Nanobody mutants against a Micromonospora XRE family regulator

The target is an XRE family transcriptional regulator from Micromonospora, or possibly one domain of it. The site consists of an extended loop and the helices on either side. Every structure and outcome here comes from computation, with no affinity measured.

Target sequence: MPDQTVAGMALANLIEERRRQLSNPSYRAIAESGGLKSHMTVYNLATKPLKAMPEAGTLEGLARGLDLDLAIVTRAAQSACGYHVWERPLPDNPTKQMIIANIEDLEPHELDAVATVVQAYLRSRK

Starting nanobody: QVQLVESGGGLVQAGDSLRLSCAASGRTSNIEALGWFRQAPGKERERVASIDLLINNTDYADSVKGRFTISRDNAKRTLYLQMNTLKPEDTAVYYCAAKKRSGRIYWGQGTQVTVSS

Backbone model:
């Protein structure tokens, strides 16, 4: 859709678009598939502007029920709560920032090598 | 490294339409947002239109809502700005921008749009 997203509705829009892709499962089916206690949670998130970030368990259940990455669901919730992707300042850790920037320019096999080094360090911890 | 090249600017009269294009090249993976910004003389650069690519969320400045449309063609690696019902206050240098997940922002050189009354 080329139209602007309505304030607070980014998560609701994500839910409804995904429901269309999945052939319109009911809110109850989504809640059950995601292990959420109440389908009203899914209904409210799908139909109302979001005022505050949902709890992590709610986001996780929604991601499972919609078969979406948690990161996508979380970003939509953040956007609905006022996060704008262009307004974030640079990270406050300049070494981490430099590492992240260089990693983005690596080819897939180079990324695999970096992942191996990181995993080795993490394994060496108690 | 992302290179961005804008085109389609020019001198038009109020009420006219223009379509801006932005061709992207280089390492275009991991881009999380694309957008159009503009800067008029003596003013700060302002966001005109933006797409959050992770959630497919589109945003417009209030001053351009209903007149401007952002879109993209992934196969051509091209971002567009359709500008309808142009006004003299739309006169500015228009910049294409891409933001990677790292937070780094790449800018084009800009294209001048001048709208005469």
């Amino acid at each position: 859709m080329p139209d602007q997203t309505v304030a607070g509705m980014a998560l609701a829009n994500l839910i409804e678009e995904r429901r269309r892709q999945l052939s319109n499962p009911s809110y109850r089916a989504i809640a059950e598939s995601g292990g959420l206690k109440s389908h009203m949670t899914v209904y409210n998130l799908a139909t109302k502007p979001l005022k505050a970030m949902p709890e992590a368990g709610t986001l996780e259940g929604l991601a499972r029920g919609l078969d979406l990455d948690l990161a996508i669901v979380t970003r939509a919730a953040q956007s609905a709560c006022g996060y704008h992707v262009w307004e974030r300042p640079l990270p406050d850790n300049p070494t981490k920032q430099m590492i992240i920037a260089n990693i983005e320019d690596l080819e897939p096999h180079e990324l695999d090598a970096v992942a191996t080094v990181v995993q080795a360090y993490l394994r060496s911890r108690k | 490294q992302v290179q961005l090249v804008e085109s389609g600017g020019g001198l038009v009269q109020a009420g006219d339409s223009l379509r801006l294009s932005c061709a992207a090249s280089g390492r275009t993976s991991n881009i999380e947002a694309l957008g159009w910004f503009r800067q008029a003389p003596g003013k700060e650069r302002e966001r005109v239109a933006s797409i959050d690519l992770l959630i497919n969320n589109t945003d417009y400045a209030d001053s351009v809502k209903g007149r401007f449309t952002i879109s993209r063609d992934n196969a051509k690696r091209t971002l567009y700005l359709q500008m309808n019902t142009l006004k003299p206050e739309d006169t500015a240098v228009y910049y294409c921008a891409a933001k990677k997940r790292s937070g780094r922002i790449y800018w084009g050189q800009g294209t001048q749009v001048t709208v005469s009354s």

Numbering is sequential along each chain, not by an antibody scheme. All mutations are in the nanobody, and each mutant is built on and compared with the current lead, initially the starting design.

1. Would dropping the mutant with p.Arg27Asn, p.Ala33Met, p.Leu34Thr and p.Ser102Thr mean missing a better binder? No, predicted binding declines, and no reliable pose emerges. In the lead's CDR1, Arg27 forms a salt bridge with target Glu107, and Ala33 lies against target Val85 and Trp86. Losing the charge or crowding that loop could each be responsible.

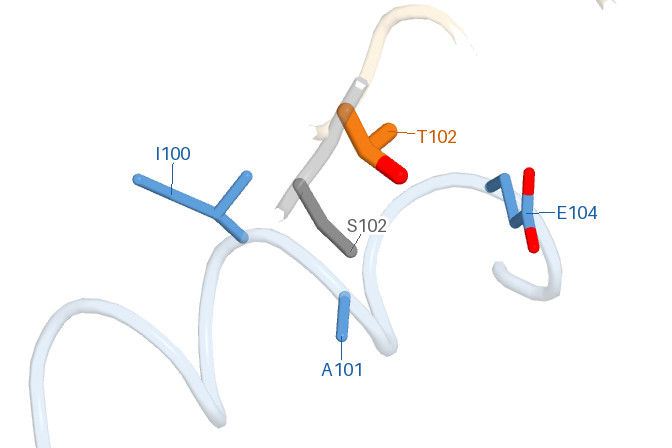
The p.Ser102Thr site by target Ile100, Ala101 and Glu104, with the old side chain gray, the new one orange and target residues blue. Dashes in these pictures mark polar contacts in a single prediction; some don't hold up in repeat predictions, and the text doesn't count them.

2. Are p.Asp59Glu, p.Lys100Phe, p.Arg104Lys and p.Ile105Tyr together predicted to strengthen or weaken binding? To weaken it greatly, leaving the pose uncertain. The lead's Asp59 hydrogen-bonds to target His84, Lys100 pairs with target Asp105, and Ile105 rests on target Trp86. A bulky tyrosine may fit poorly there, but its effect cannot be separated from the rest.

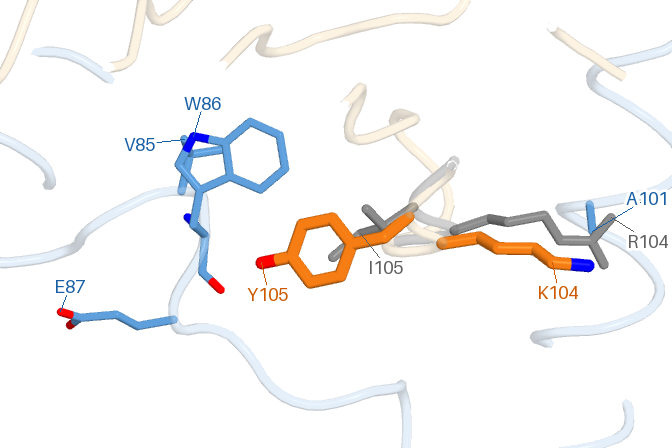
The p.Ile105Tyr and p.Arg104Lys sites, overlaid on the earlier pose, with target Val85, Trp86, Glu87 and Ala101.

3. The claim is that p.Ala33Ser, p.Ser50Asn, p.Asp52Arg and p.Ile55Leu make a better binder. Agree or disagree? Disagree; predicted binding is far worse, with no dependable pose. Asp52 in CDR2 forms a salt bridge with target Arg75, so an arginine there plausibly turns attraction into repulsion. The mutations at 33 and 50 also alter neighbors of target Trp86.

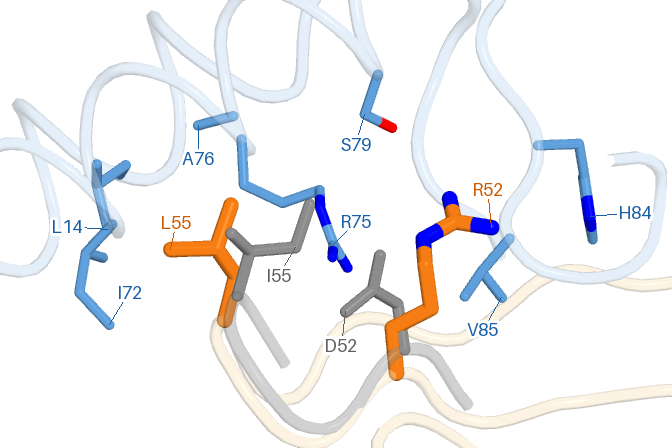
The p.Ile55Leu and p.Asp52Arg sites, overlaid on the earlier pose, with target Ile72, Arg75, Ala76 and Val85.

4. Is the predicted effect of p.Thr58Lys, p.Lys100Thr and p.Arg101Pro on affinity positive, negative or null? About null, so the lead stays. Nanobody position 58 loses its backbone hydrogen bond to target Thr5, while position 100 trades a salt bridge with target Asp105 for a hydrogen bond and packing with target Glu104. Position 101 remains peripheral. Neither lost bond seems indispensable.

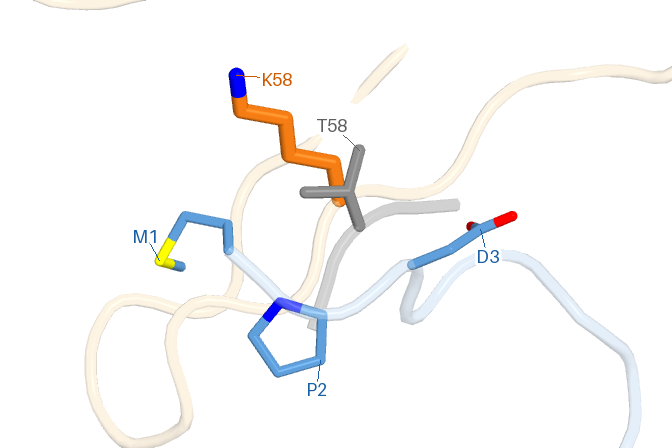
The p.Thr58Lys site with target Met1, Pro2 and Asp3.

5. What is the binding verdict on p.Leu34Met, p.Asp52Glu, p.Asn57Phe and p.Arg101Thr? Strongly unfavorable in the prediction, and the pose is unresolved. Glutamate keeps the charge of the lead's Asp52, but its extra length may misalign the bridge to target Arg75. Phenylalanine cannot make Asn57's side-chain hydrogen bonds, and the lead's residue bonds to target Thr5 and Ser79. Neither mutation can be singled out.

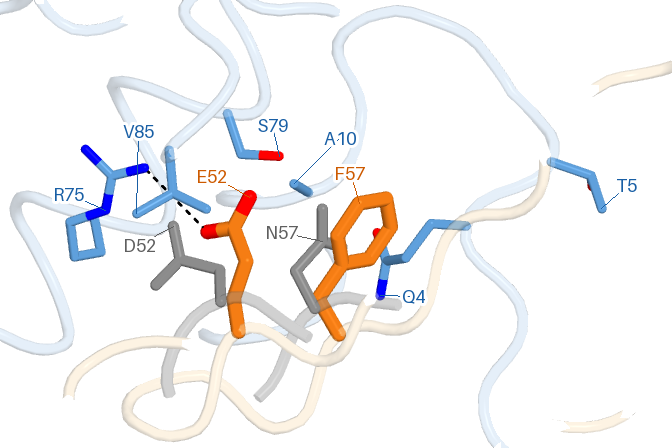
The p.Asn57Phe and p.Asp52Glu sites with target Thr5, Ala10, Arg75 and Ser79.

6. Would the mutant with p.Ile55Asn, p.Lys100Arg, p.Ser102His and p.Ile105Tyr be a stronger or weaker candidate? Much weaker, the model suggests, and it cannot be placed with confidence. The lead's Ile55 packs against target Arg75 and Ala76, a helical surface that may suit polar asparagine poorly. Tyr105 again adds bulk beside target Trp86.

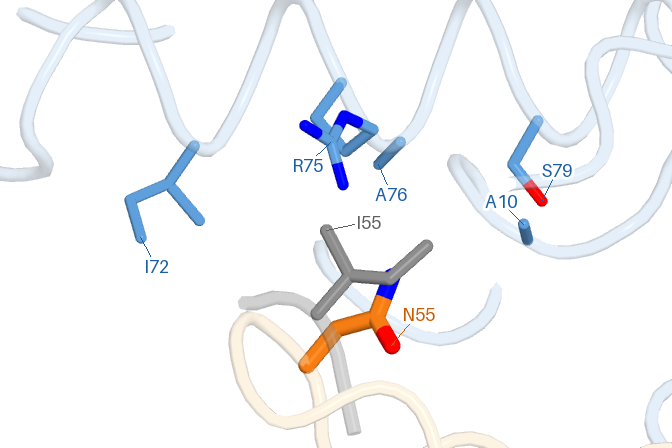
The p.Ile55Asn site, overlaid on the earlier pose, with target Ile72, Arg75, Ala76 and Ser79.

7. Would dropping the mutant with p.Leu54Ile, p.Asn57Phe and p.Asp59Lys mean missing a better binder? Yes, it is predicted to bind better and becomes the current lead. In CDR2, Ile54 keeps the contact with target Arg75. Phe57 gives up asparagine's hydrogen bonds and spreads its ring over target Gln4, Ala7, Met9, Ala10 and Asn13, a partly nonpolar patch. Lys59 replaces the bond to target His84 with bonds to target Ser79 and the backbones of Ser79 and Tyr83, whose carbonyls would suit an amine. The unchanged Asn56 gains a hydrogen bond to target Glu17. The credit is shared, but Phe57 is evidently acceptable here, despite mutant 5.

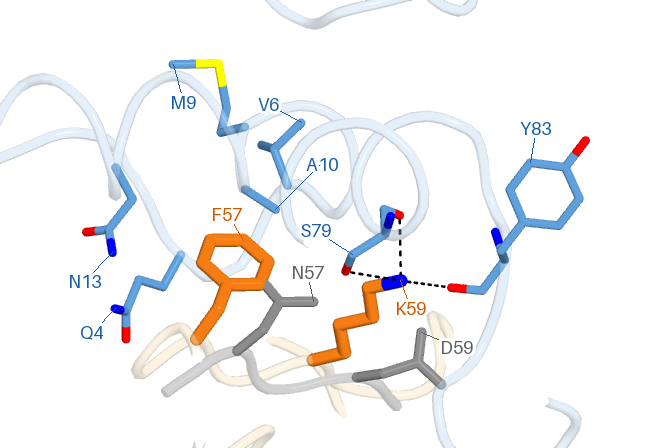
The p.Asn57Phe and p.Asp59Lys sites with target Met9, Ala10, Asn13, Ser79 and Tyr83.

8. Are p.Arg27Tyr, p.Glu32Gln, p.Ile54Asp and p.Lys99Arg predicted to strengthen or weaken binding? To weaken it sharply, with no trustworthy pose. Glutamine lacks the charge that pairs the lead's Glu32 with target Arg75. Lys99 in CDR3 bonds to the backbone of target Val85 and lies against target Trp86, where arginine's broader tip may not fit.

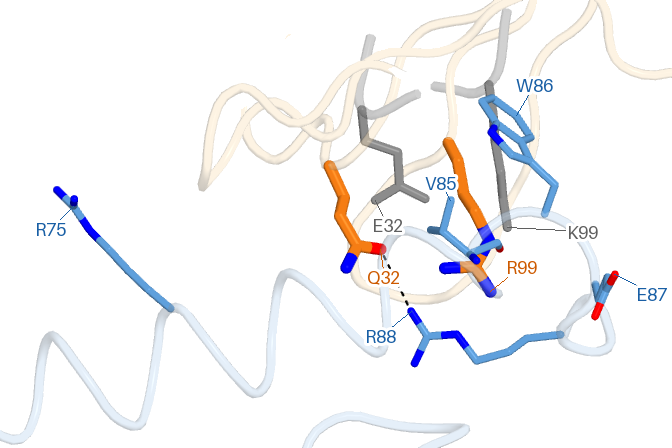
The p.Lys99Arg and p.Glu32Gln sites with target Arg75, Val85, Trp86 and Arg88.

9. The claim is that p.Ser50Arg, p.Asp52Glu, p.Ile54Phe and p.Ile105Leu improve on the current lead. Agree or disagree? Disagree; modelled binding is far worse and the pose doubtful. The lead's Ser50 and Ile105 touch target Trp86, while Asp52 and Ile54 meet target Arg75. Three of the four grow larger, so crowding is a reasonable guess.

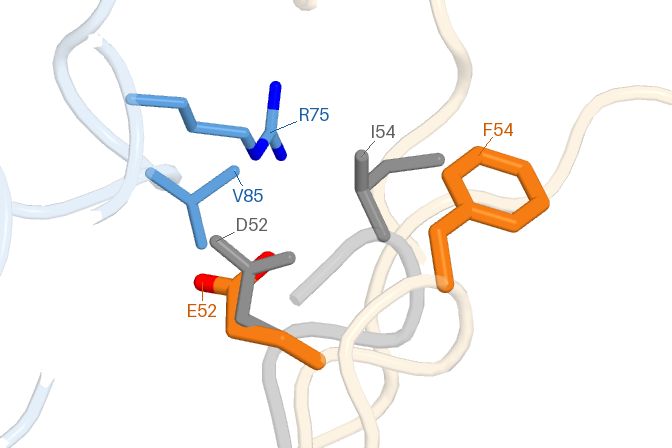
The p.Ile54Phe and p.Asp52Glu sites, overlaid on the earlier pose, with target Arg75 and Val85.

10. Is the expected effect of p.Glu32Leu, p.Ile54Leu, p.Asn56Gly and p.Thr58Ile positive, negative or null? Strongly negative, without a settled pose. Leu32 cannot form the salt bridge to target Arg75, and Gly56 has no side chain to bond with target Glu17. Either loss could matter.

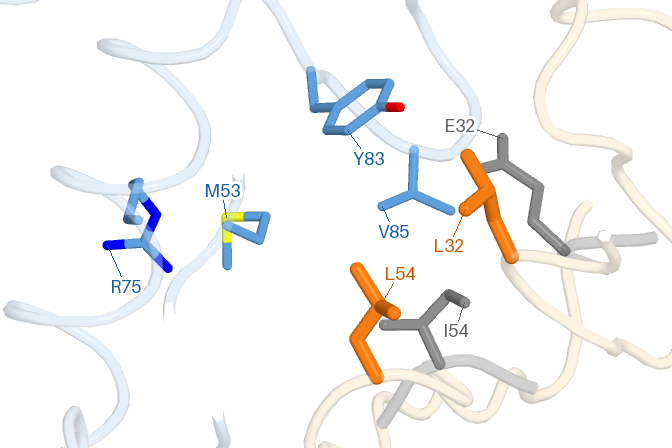
The p.Glu32Leu and p.Ile54Leu sites with target Met53, Arg75, Tyr83 and Val85.

11. What is the binding verdict on p.Ile55Thr with p.Lys100Tyr? Predicted binding is much weaker, and the pose is unclear. Threonine is branched like the lead's Ile55, but smaller and more polar, so it may cover target Arg75 and Ala76 less well. Lys100, now packed against target Glu104, changes too, leaving the cause open.

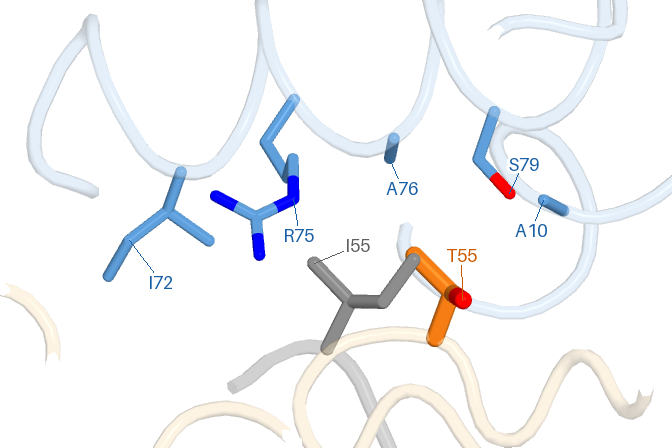
The p.Ile55Thr site with target Ile72, Arg75, Ala76 and Ser79.

12. Would p.Glu32Leu, p.Ile55Thr and p.Lys100Asp give a stronger or weaker candidate? A far weaker one by prediction, with no convincing pose. The mutant alters both a salt bridge and a packing contact with target Arg75. It also puts an acid near target Glu104, which may add repulsion.

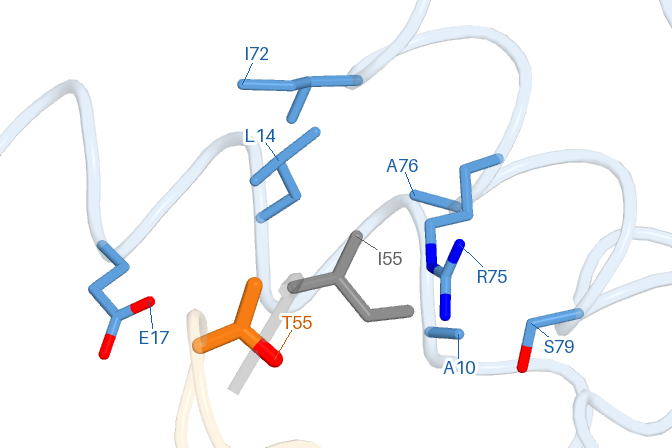
The p.Ile55Thr site, overlaid on the earlier pose, with target Leu14, Ile72, Arg75 and Ala76.

13. Would dropping the mutant with p.Thr58Asn and p.Arg101Leu mean missing a better binder? Yes, predicted binding improves, and it becomes the current lead. Asn58 in CDR2 only grazes target Gln4, as threonine did. Leu101 in CDR3 brushes target Glu104, whereas arginine had no consistent partner. These contacts do not explain the gain.

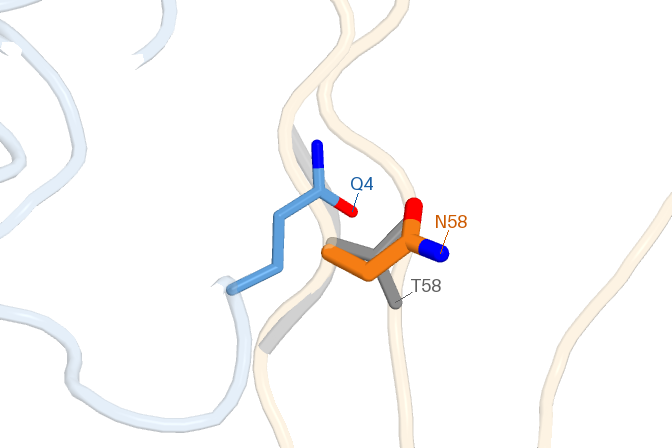
The p.Thr58Asn site with target Gln4.

14. Are p.Ala97Trp and p.Arg104Gln predicted to strengthen or weaken binding? To weaken it severely, with no reliable pose. The lead's small Ala97 sits against target Trp86, probably leaving little room for a second indole ring. Glutamine also removes the salt bridge that Arg104 now makes with target Asp105.

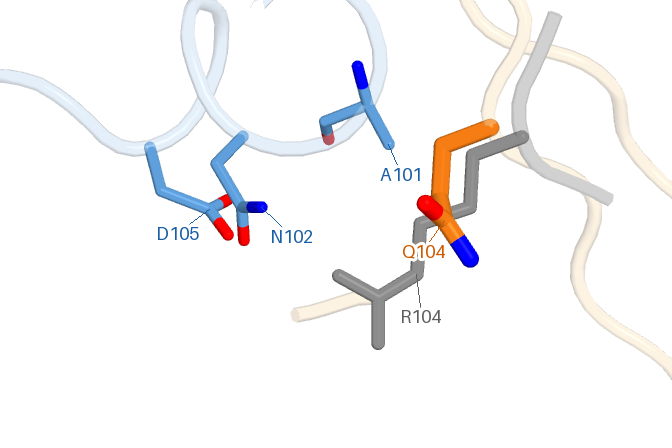
The p.Arg104Gln site, overlaid on the earlier pose, with target Ala101, Asn102 and Asp105.

15. The claim is that p.Ile54Val, p.Ile55Leu, p.Phe57Val and p.Ile105Leu make a better binder. Agree or disagree? Disagree; computed binding is far worse and the placement uncertain. All four positions stay hydrophobic, so shape seems to matter. Valine probably cannot span the patch around target Met9 and Ala10 as Phe57 does, and the other mutations reshape contacts with target Arg75 and Trp86.

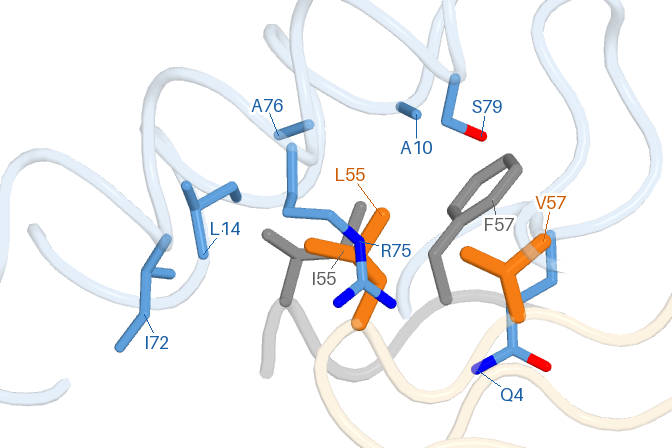
The p.Ile55Leu and p.Phe57Val sites with target Gln4, Ala10, Arg75 and Ala76.

16. Is the predicted effect of p.Glu32Leu with p.Ile54Leu positive, negative or null? Heavily negative, with no secure pose. Both of the lead's residues contact target Arg75. Since Leu54 packs there in the starting design, the loss of Glu32's salt bridge is the likelier cause.

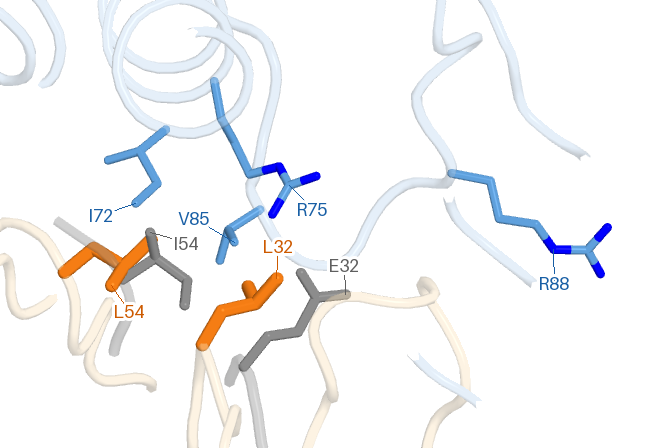
The p.Glu32Leu and p.Ile54Leu sites with target Ile72, Arg75, Val85 and Arg88.

17. What is the binding verdict on p.Ser29Phe, p.Asn30Ser, p.Lys100Tyr and p.Gly103Tyr? Favorable, with stronger predicted binding, so this becomes the current lead. Positions 29 in CDR1 and 103 in CDR3 previously lacked steady contacts. Phe29 now reaches target Leu111, while Tyr103 lies against target Arg88, Pro89, Leu90 and Ile100 and hydrogen-bonds to Arg88 and the Pro89 backbone. Covering these largely nonpolar surfaces plausibly drives the gain, though no mutation is tested alone. The nanobody's Ser30 has no regular partner, and its Arg27 loses the bridge to target Glu107 but packs against target Glu104. Tyr100 also rests on Glu104, which shifts suspicion in mutant 11 toward Thr55.

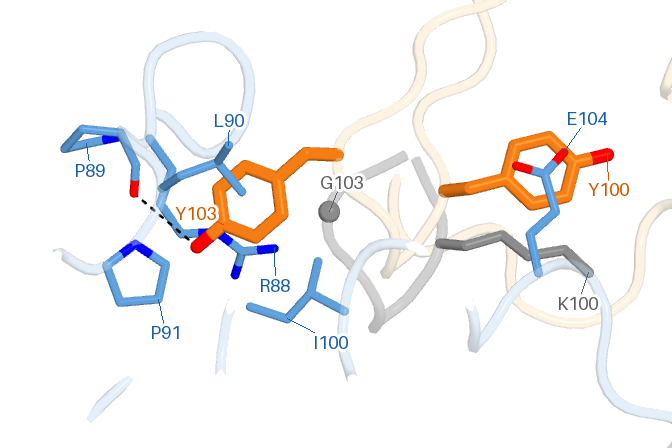
The p.Gly103Tyr and p.Lys100Tyr sites with target Arg88, Pro89, Leu90, Ile100 and Glu104.

18. Would p.Ile54Asn with p.Lys99Arg give a stronger or weaker candidate? Much weaker, the prediction says, and no dependable pose is found. Asparagine puts a polar group where Ile54 packs against target Arg75, and arginine may disturb Lys99's fit against target Val85 and Trp86. As in mutant 8, both positions change, so the blame is unassigned.

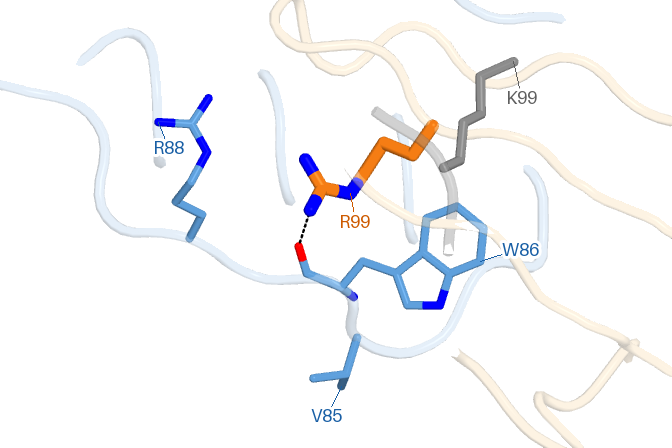
The p.Lys99Arg site with target Val85, Trp86 and Arg88.

The best design overall is mutant 17, which also carries the mutations of mutants 7 and 13. It is predicted to bind far better than the starting nanobody, and its modelled interface is confident.

Final nanobody: QVQLVESGGGLVQAGDSLRLSCAASGRTFSIEALGWFRQAPGKERERVASIDLIINFNKYADSVKGRFTISRDNAKRTLYLQMNTLKPEDTAVYYCAAKYLSYRIYWGQGTQVTVSS

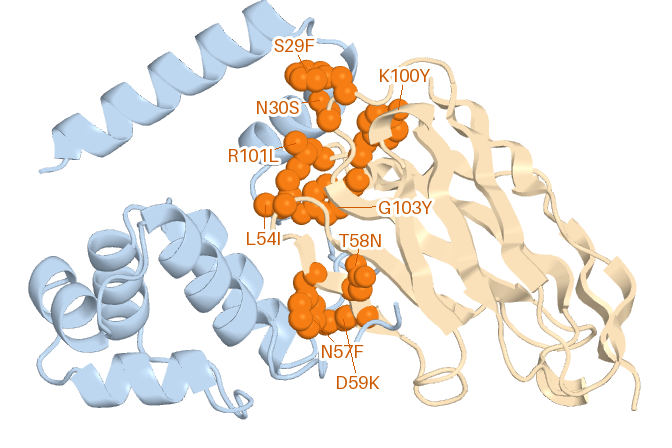
The whole final complex, with the target pale blue, the nanobody pale orange and side chains that differ from the start as orange spheres.

What does this target want from a binder? The predictions favor a preserved core around target Trp86 and Arg75. Trp86 is enclosed by the nanobody's small Ala33, Ser50 and Ala97, along with Phe37, Arg47, Lys99 and Ile105. Arg75 takes acids at nanobody positions 32 and 52 and aliphatic packing from Ile54 and Ile55.

Around that core, the predictions favor aromatic rings at nanobody positions 57, 103 and 29, facing target Met9 and Ala10, the Arg88 to Leu90 loop, and Leu111, respectively. They also favor Lys59 as a hydrogen-bond donor to target Ser79 and the Tyr83 backbone. Nanobody positions 58, 100 and 101 accept varied side chains.

They disfavor adding bulk beside target Trp86, removing either acid beside target Arg75, and replacing the nanobody's Ile55. Even the conservative p.Asp52Glu, p.Lys99Arg and p.Ile105Leu appear only in mutants with weaker predicted binding. Because mutations always come in groups, these preferences at single positions remain inferences.